Client: This site on the bacterial pilus assembly protein PilZ sets an acidic stretch beside strands bearing both greasy and basic side chains. How does an antibody Fv satisfy all three?

The target is: MAEKRNINRYRKRLQLRFGENGPAHMAFTEDISESGLFIRTSRVYPPNTNLEIELLSIEDDELVNMKGVVMWAKAVPSALLRTAKKSGMGVKITNITSGEECYNKLLD

The starting design is: VH: QVQLVESGGGVVQPGRSLRLSCAASGFTLSKYRMHWVRQTPDRGLEWVAIIFRKESIRFYADSVKGRFTISRDNYKNTLYLQMNSLRAEDTAVYFCARDRRPRDPFSYIAYWGQGTLVTVSS VL: DIQMTQSPSTLSASVGDRVTITCRASQSILDYLAWYQQKPGKAPKLLIYKADDLQTGVPSRFSGSGSGTEFTLTISGLQPDDFVTYYCLQLNFIQTFGQGTKVEIK

Computed backbone of the complex, before any changes:
Amino acid sequence: MAEKRNINRYRKRLQLRFGENGPAHMAFTEDISESGLFIRTSRVYPPNTNLEIELLSIEDDELVNMKGVVMWAKAVPSALLRTAKKSGMGVKITNITSGEECYNKLLD
Amino acid sequence: QVQLVESGGGVVQPGRSLRLSCAASGFTLSKYRMHWVRQTPDRGLEWVAIIFRKESIRFYADSVKGRFTISRDNYKNTLYLQMNSLRAEDTAVYFCARDRRPRDPFSYIAYWGQGTLVTVSS
Amino acid sequence: DIQMTQSPSTLSASVGDRVTITCRASQSILDYLAWYQQKPGKAPKLLIYKADDLQTGVPSRFSGSGSGTEFTLTISGLQPDDFVTYYCLQLNFIQTFGQGTKVEIK
């Protein structure tokens, strides 16, 4: 169990691309933290899938490239799209390959 | 006032190359995200490419990716579109365009040139 | 790429009418959508940004609404200059226009 003060989540809707073999699919984050992010998407992968992620910081005109692993996935059937429930994936960040300083600025 | 003037259009055979230029005045080009957008009577408006304030960040429509390159010369305050391996379907009026403001949360195109015609035919 | 489906392709109306143009996105784009007007022989003009924010200098008879996947442009009280073409644009890494709606005088 991570310490509470080390896992602050910031509600940010950031544009990103993700995929197993390159960042091919567009989505938005729901929130981010120093160790992970919630990707809101109907295009979910099963847990333990390794992802490549390209996150765009509009404010800084910067791309953050990272690798992550799916920790959980939730798919909401299309018949329930009008509910408050939302499809997506919780992703643990395994490596920030570029743009780490930019990502750290977004954690506010 | 903000002004964008495109040039370099013309008639060219398939497989050949053209370079479009867009001279900007009334603002510093490198402080804004800049775009190329093209238009044909039958397909309407089609976004082509964007270059961000950070020059290394560029995106392209799938229809031109690998063939077209957006770039700029900050000294000349000029935007470019290098178009290689041209095809008949690249025939269009090409517009240079600028975002509304640099700080907008997303890229909202607000300023446009008058366009330059590129015709690709044998 | 995100697909934008704009409808109708052509709309016939009279001066003074209220008309509605719709764009639908193939996946959620939140509220990151813009509407453009284009007169023949001219470059497009930004009308609405962020789905419902009116660009400076645009008459208040134009309004936008929607979020997620469905968006509308409404023109209340059509004027002679409004019988032109309208486009929506979704805004992400790769931007996509709708195919356009030509508003014609009945």

Consultant: Every structure and outcome here is a computer prediction, not a measurement. HC and LC mark the antibody's heavy and light chains, each numbered sequentially, and unprefixed residues are the target's. Each step is compared with the working design, the best so far.

Client: What happens with HC R33→Y and HC P105→M? The arginine forms a salt bridge with D61, and the proline grazes I58.

Consultant: The pair is predicted to weaken binding greatly, and neither new residue can be placed reliably. Losing the salt bridge is a plausible cause, but the proline's replacement may also matter.

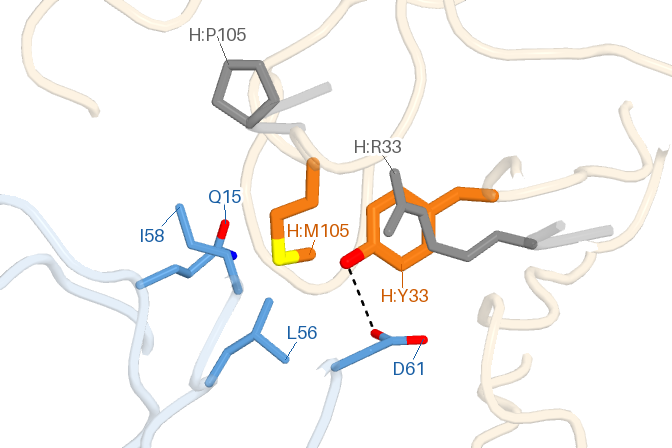
HC R33→Y and HC P105→M with Q15, L56, I58 and D61, showing old side chains in gray, new in orange and target residues in blue. These views use one predicted model apiece and draw its polar contacts as dashes; the text counts only contacts that most of the models share.

Client: And HC F106→M with LC L91→M? The phenylalanine rests against Q15 and F28, while the leucine just reaches Q15.

Consultant: Predicted binding is about unchanged, so the starting design stays. Both methionines keep their predecessors' contacts, suggesting that these positions tolerate another hydrophobic shape.

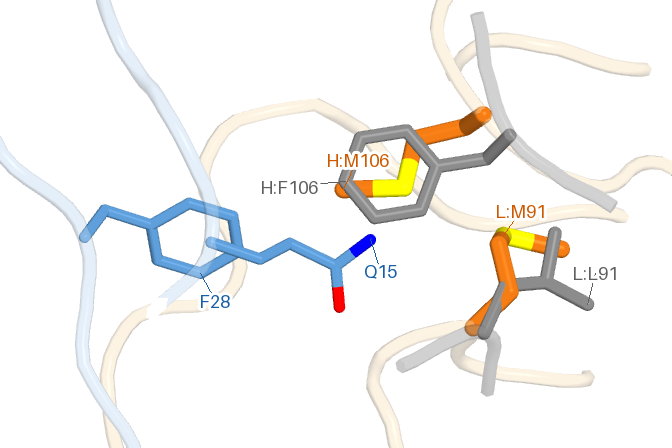
HC F106→M and LC L91→M with Q15 and F28.

Client: LC Y32 lies against F28. What about LC Y32→P?

Consultant: That is predicted to weaken binding. Proline makes no lasting contact, and LC Q27 loses its hydrogen bond to the M26 backbone. Besides removing a ring, the mutation may distort the loop.

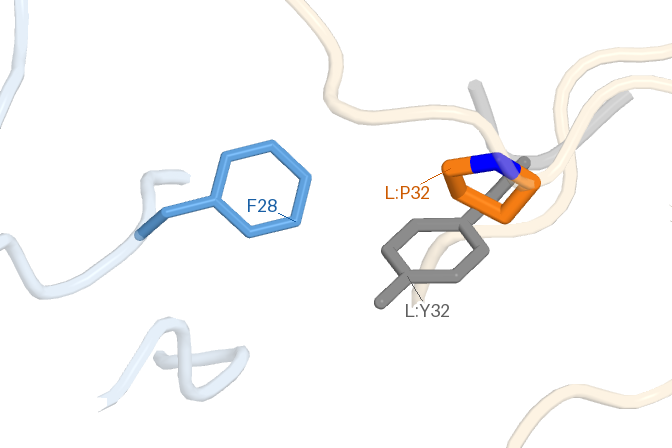
LC Y32→P with F28.

Client: How about HC F59→Y with LC L30→S? The phenylalanine touches L63, and the leucine covers R13 and F28.

Consultant: Modelled binding weakens greatly. The tyrosine trades L63 for a hydrogen bond to E54, the serine keeps only F28, and the LC Q27 hydrogen bond goes. Lost packing probably outweighs the polar gain, though either mutation could be responsible.

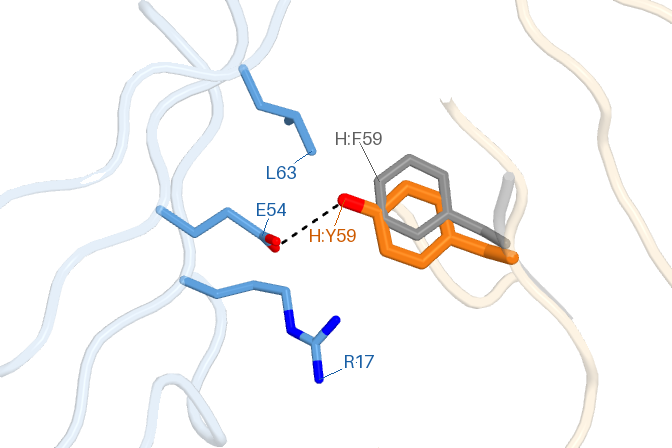
HC F59→Y with R17, E54 and L63.

Client: LC I29 only brushes F28. What does LC I29→F do?

Consultant: It is predicted to weaken binding. The ring does settle against F28, but LC Q27 loses its hydrogen bond and LC R24 approaches the similarly charged R82. The extra bulk may shift the light chain.

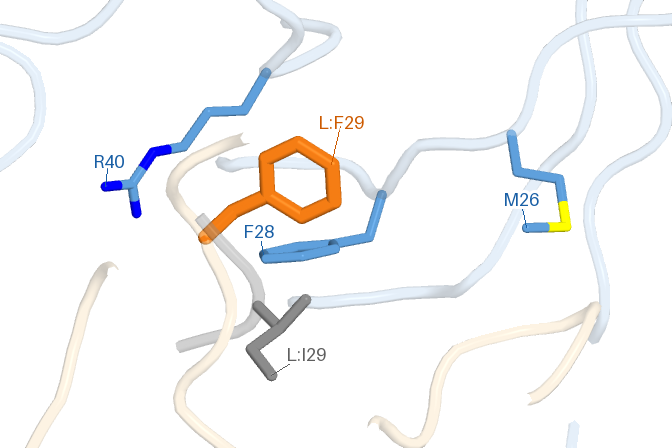
LC I29→F with M26, F28 and R40, the old binder laid onto the new pose.

Client: Back at the L63 contact, what about HC F59→W alone?

Consultant: Weaker binding is predicted. Tryptophan keeps L63 and also reaches R17 and E54, so the contacts don't explain the loss.

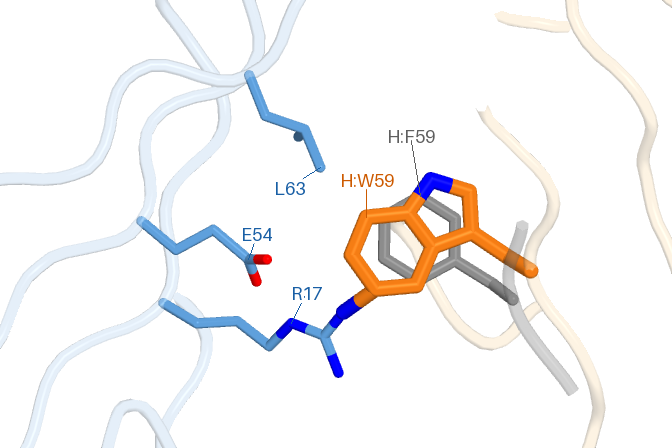
HC F59→W with R17, E54 and L63.

Client: HC K54 lies along D61 and E62, forming a salt bridge with E62. How does HC K54→I fare?

Consultant: This step is predicted to weaken binding. Isoleucine touches only D61, and the likely cost is leaving E62 without its positive partner.

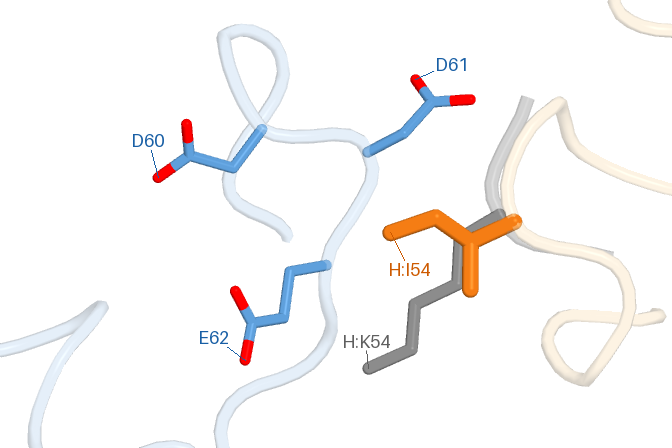
HC K54→I with D60, D61 and E62.

Client: Take HC F52→Y with HC F106→Y. The first ring sits against L56, I58 and D61, the second against Q15 and F28.

Consultant: Predicted binding holds level, and neither is kept. HC Y52 preserves its contacts, while HC Y106 merely skims I58. Together, the added hydroxyls seem tolerated.

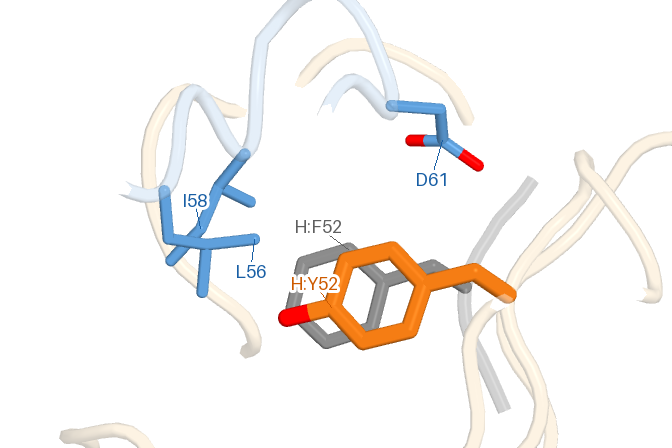
HC F52→Y with L56, I58 and D61.

Client: LC F93 nestles among Q15, L16, R17 and L56, with a backbone hydrogen bond to Q15. What about LC F93→T?

Consultant: Binding is expected to weaken. Threonine keeps the backbone bond and adds another hydrogen bond to Q15, which apparently cannot repay the loss of the ring's broad packing.

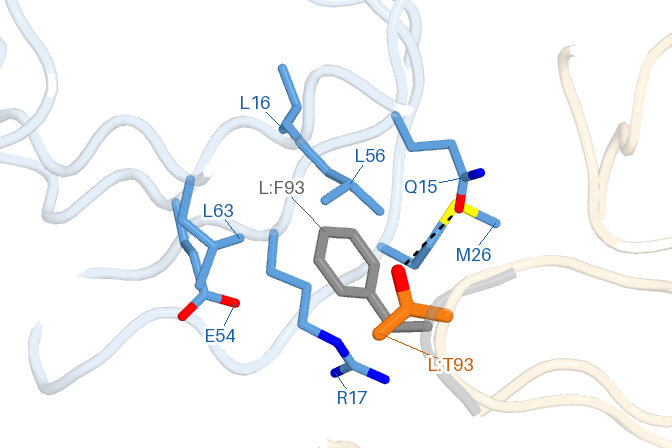
LC F93→T with Q15, L16, R17 and L56.

Client: And LC S28→K with LC I94→L? The serine grazes M26 and F28, and the isoleucine has no consistent contact.

Consultant: Together they are predicted to weaken binding sharply. The new residues' placement is too uncertain for contacts to explain why.

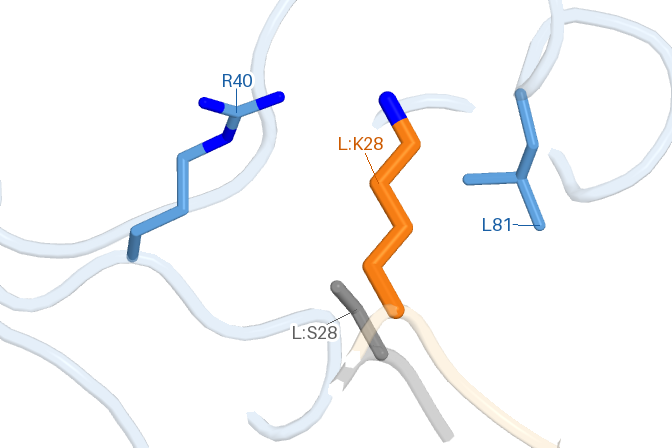
LC S28→K with R40 and L81.

Client: What of HC P105→E, replacing the proline at the edge of I58?

Consultant: It is predicted to strengthen binding and joins the working design. The glutamate only brushes I58 and E59, but HC R103 now lies against E59, while HC K54 loses its packing with E62. An acid is an unlikely partner for this acidic stretch, so the benefit may be indirect, through a loop shape that positions HC R103 better.

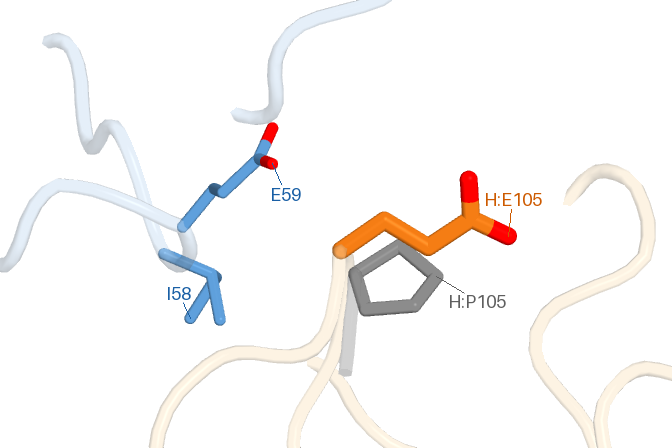
HC P105→E with I58 and E59.

Client: From there, consider HC R103→K with HC F106→Y. The arginine forms salt bridges with E59 and D60 and hydrogen-bonds to the E59 backbone. The phenylalanine now touches Q15 and I58.

Consultant: Modelled binding hardly moves, so neither carries forward. Lysine scarcely reaches the acids, while tyrosine keeps the packing and adds a hydrogen bond to Q15. A loss and a gain may cancel.

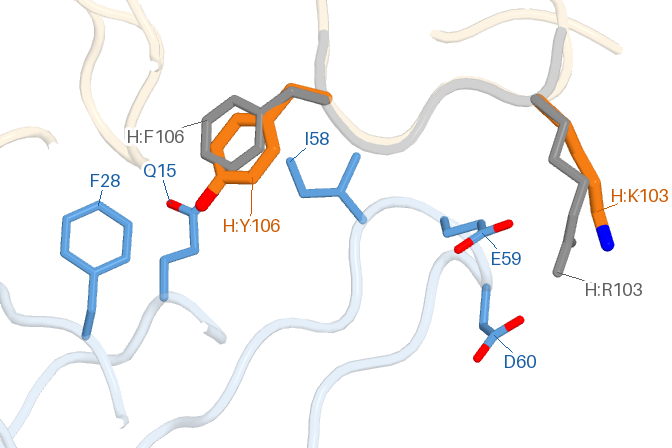
HC R103→K and HC F106→Y with Q15, I58, E59 and D60.

Client: HC I57 rests on D61 and E62. What does HC I57→V change?

Consultant: Little in predicted binding, and isoleucine stays. Valine touches L63 instead, while its neighbours gain packing on the acids and lose some on L56 and I58, seemingly an even exchange.

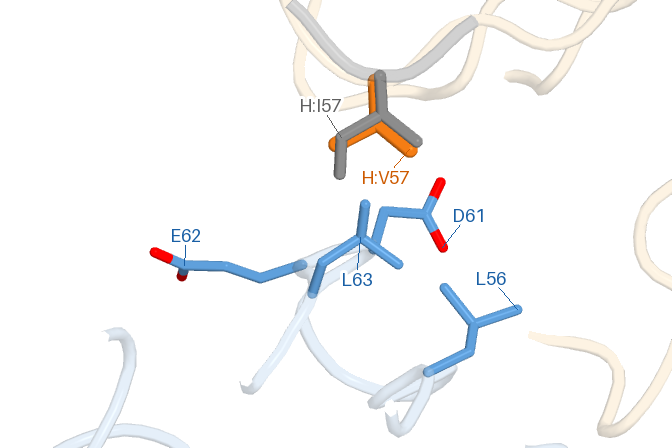
HC I57→V with L56, D61, E62 and L63.

Client: And LC F93→L? That ring now spans Q15, L16, R17, M26 and L56.

Consultant: The mutation is predicted to weaken binding. Leucine holds Q15 and L56 but gives up L16, R17 and M26, suggesting that hydrophobicity without the ring's reach is insufficient.

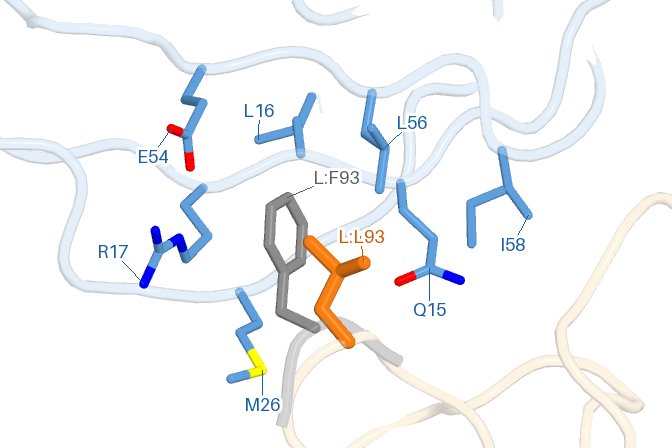
LC F93→L with Q15, L16, R17, M26 and L56.

Client: What about HC F106→Y with LC N92→V? The phenylalanine contacts Q15 and I58, the asparagine Q15 and M26.

Consultant: This pair is predicted to strengthen binding, and both enter the working design. Tyrosine hydrogen-bonds to R13, and valine sits against Q15 and F28, whose ring plausibly suits a nonpolar neighbour. The same tyrosine brings no net gain in the earlier pairings, but neither mutation appears alone, so the credit belongs to the pair.

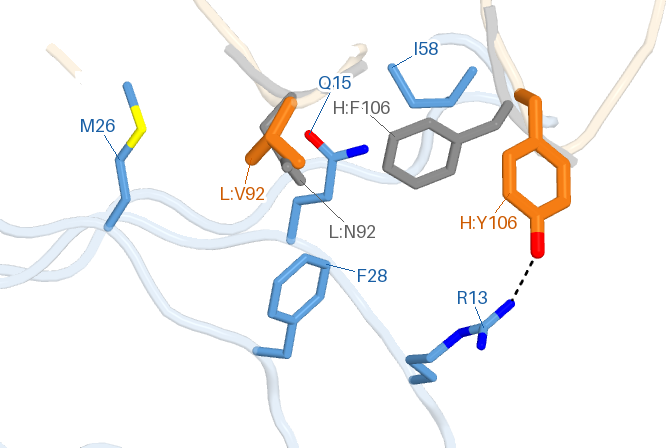
LC N92→V and HC F106→Y with R13, Q15, M26 and F28.

Client: LC Y32 still leans on F28. How does LC Y32→I do?

Consultant: Predicted binding weakens. Isoleucine also touches F28, and HC Y106 gains a hydrogen bond to the R13 backbone, so the contacts give no clear explanation. A flat ring may simply fit F28 better.

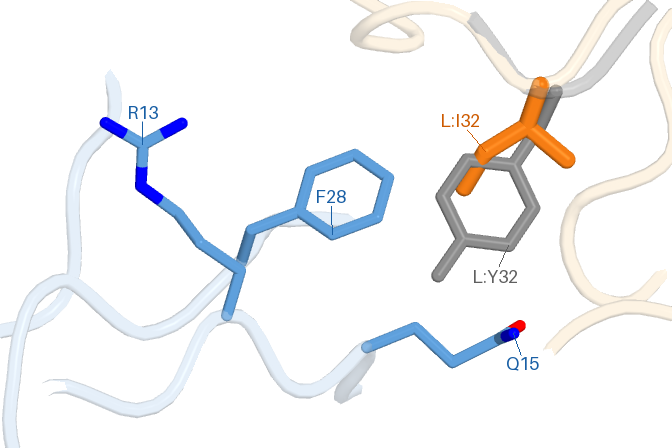
LC Y32→I with R13, Q15 and F28.

Client: And LC Y32→D, at that same F28 contact?

Consultant: It too is predicted to weaken binding. Aspartate keeps F28 and adds a salt bridge with R13 and a hydrogen bond to Q15. These may not cover the cost of losing the ring and stripping water from a charge.

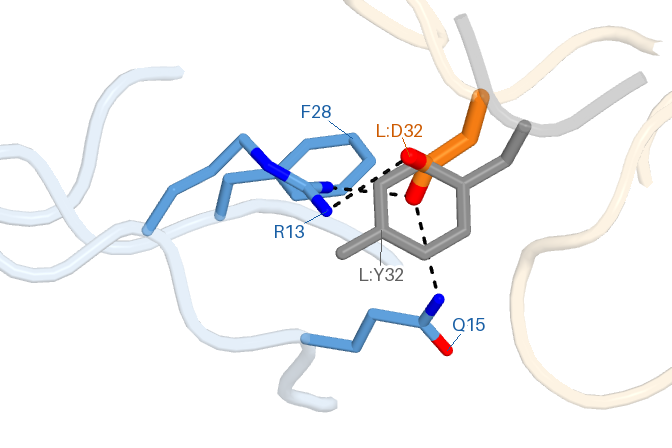
LC Y32→D with R13, Q15 and F28.

Client: What if LC Y32→I comes with LC F93→I, replacing both the ring on F28 and the one spanning Q15, L16, R17, M26 and L56?

Consultant: Expect weaker binding. LC I32 retains F28, but LC I93 loses R17 and L56, and HC R103 loses its packing and salt bridge with E59. Since LC Y32→I is unfavorable alone, the other mutation's share is unclear.

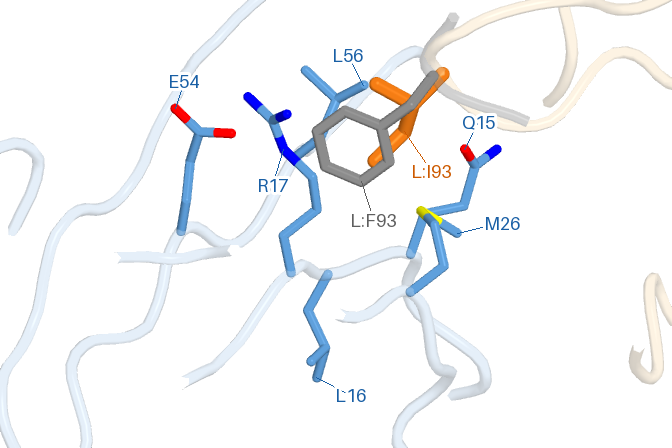
LC F93→I with Q15, L16, R17, M26 and L56.

Client: Which design comes out best overall?

Consultant: The one carrying HC P105→E, HC F106→Y and LC N92→V. It is predicted to bind more strongly than the start, with moderate confidence in the modelled interface.

Its sequence is: VH: QVQLVESGGGVVQPGRSLRLSCAASGFTLSKYRMHWVRQTPDRGLEWVAIIFRKESIRFYADSVKGRFTISRDNYKNTLYLQMNSLRAEDTAVYFCARDRRPRDEYSYIAYWGQGTLVTVSS VL: DIQMTQSPSTLSASVGDRVTITCRASQSILDYLAWYQQKPGKAPKLLIYKADDLQTGVPSRFSGSGSGTEFTLTISGLQPDDFVTYYCLQLVFIQTFGQGTKVEIK

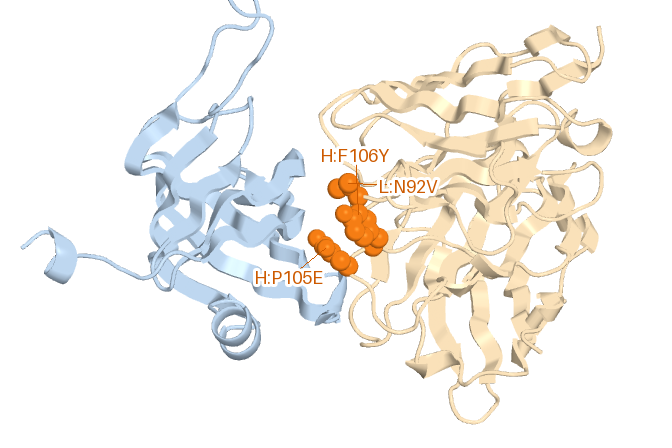
The final complex, with the target pale blue, the binder pale orange and side chains that differ from the start as orange spheres.

Client: So what does this target want from a binder?

Consultant: At the acidic stretch, the predictions favor positive side chains: HC R33 and HC R53 at D61, HC K54 at E62, and HC R103 at E59 and D60, with glutamate preferred over proline at HC 105. Nearby, HC F52, HC I57 and HC F59 cover the hydrophobic L56, I58 and L63.

Across the strands, they favor aromatic rings, with LC F93 spread from Q15 to L56 and LC Y32 on F28. Small, nonpolar LC V92 and hydrogen-bonding HC Y106 help as a pair.

They argue against removing the charge at HC 54, adding bulk at HC 59 or LC 29, and swapping those light-chain rings for smaller residues, even ones that offer a new hydrogen bond or salt bridge.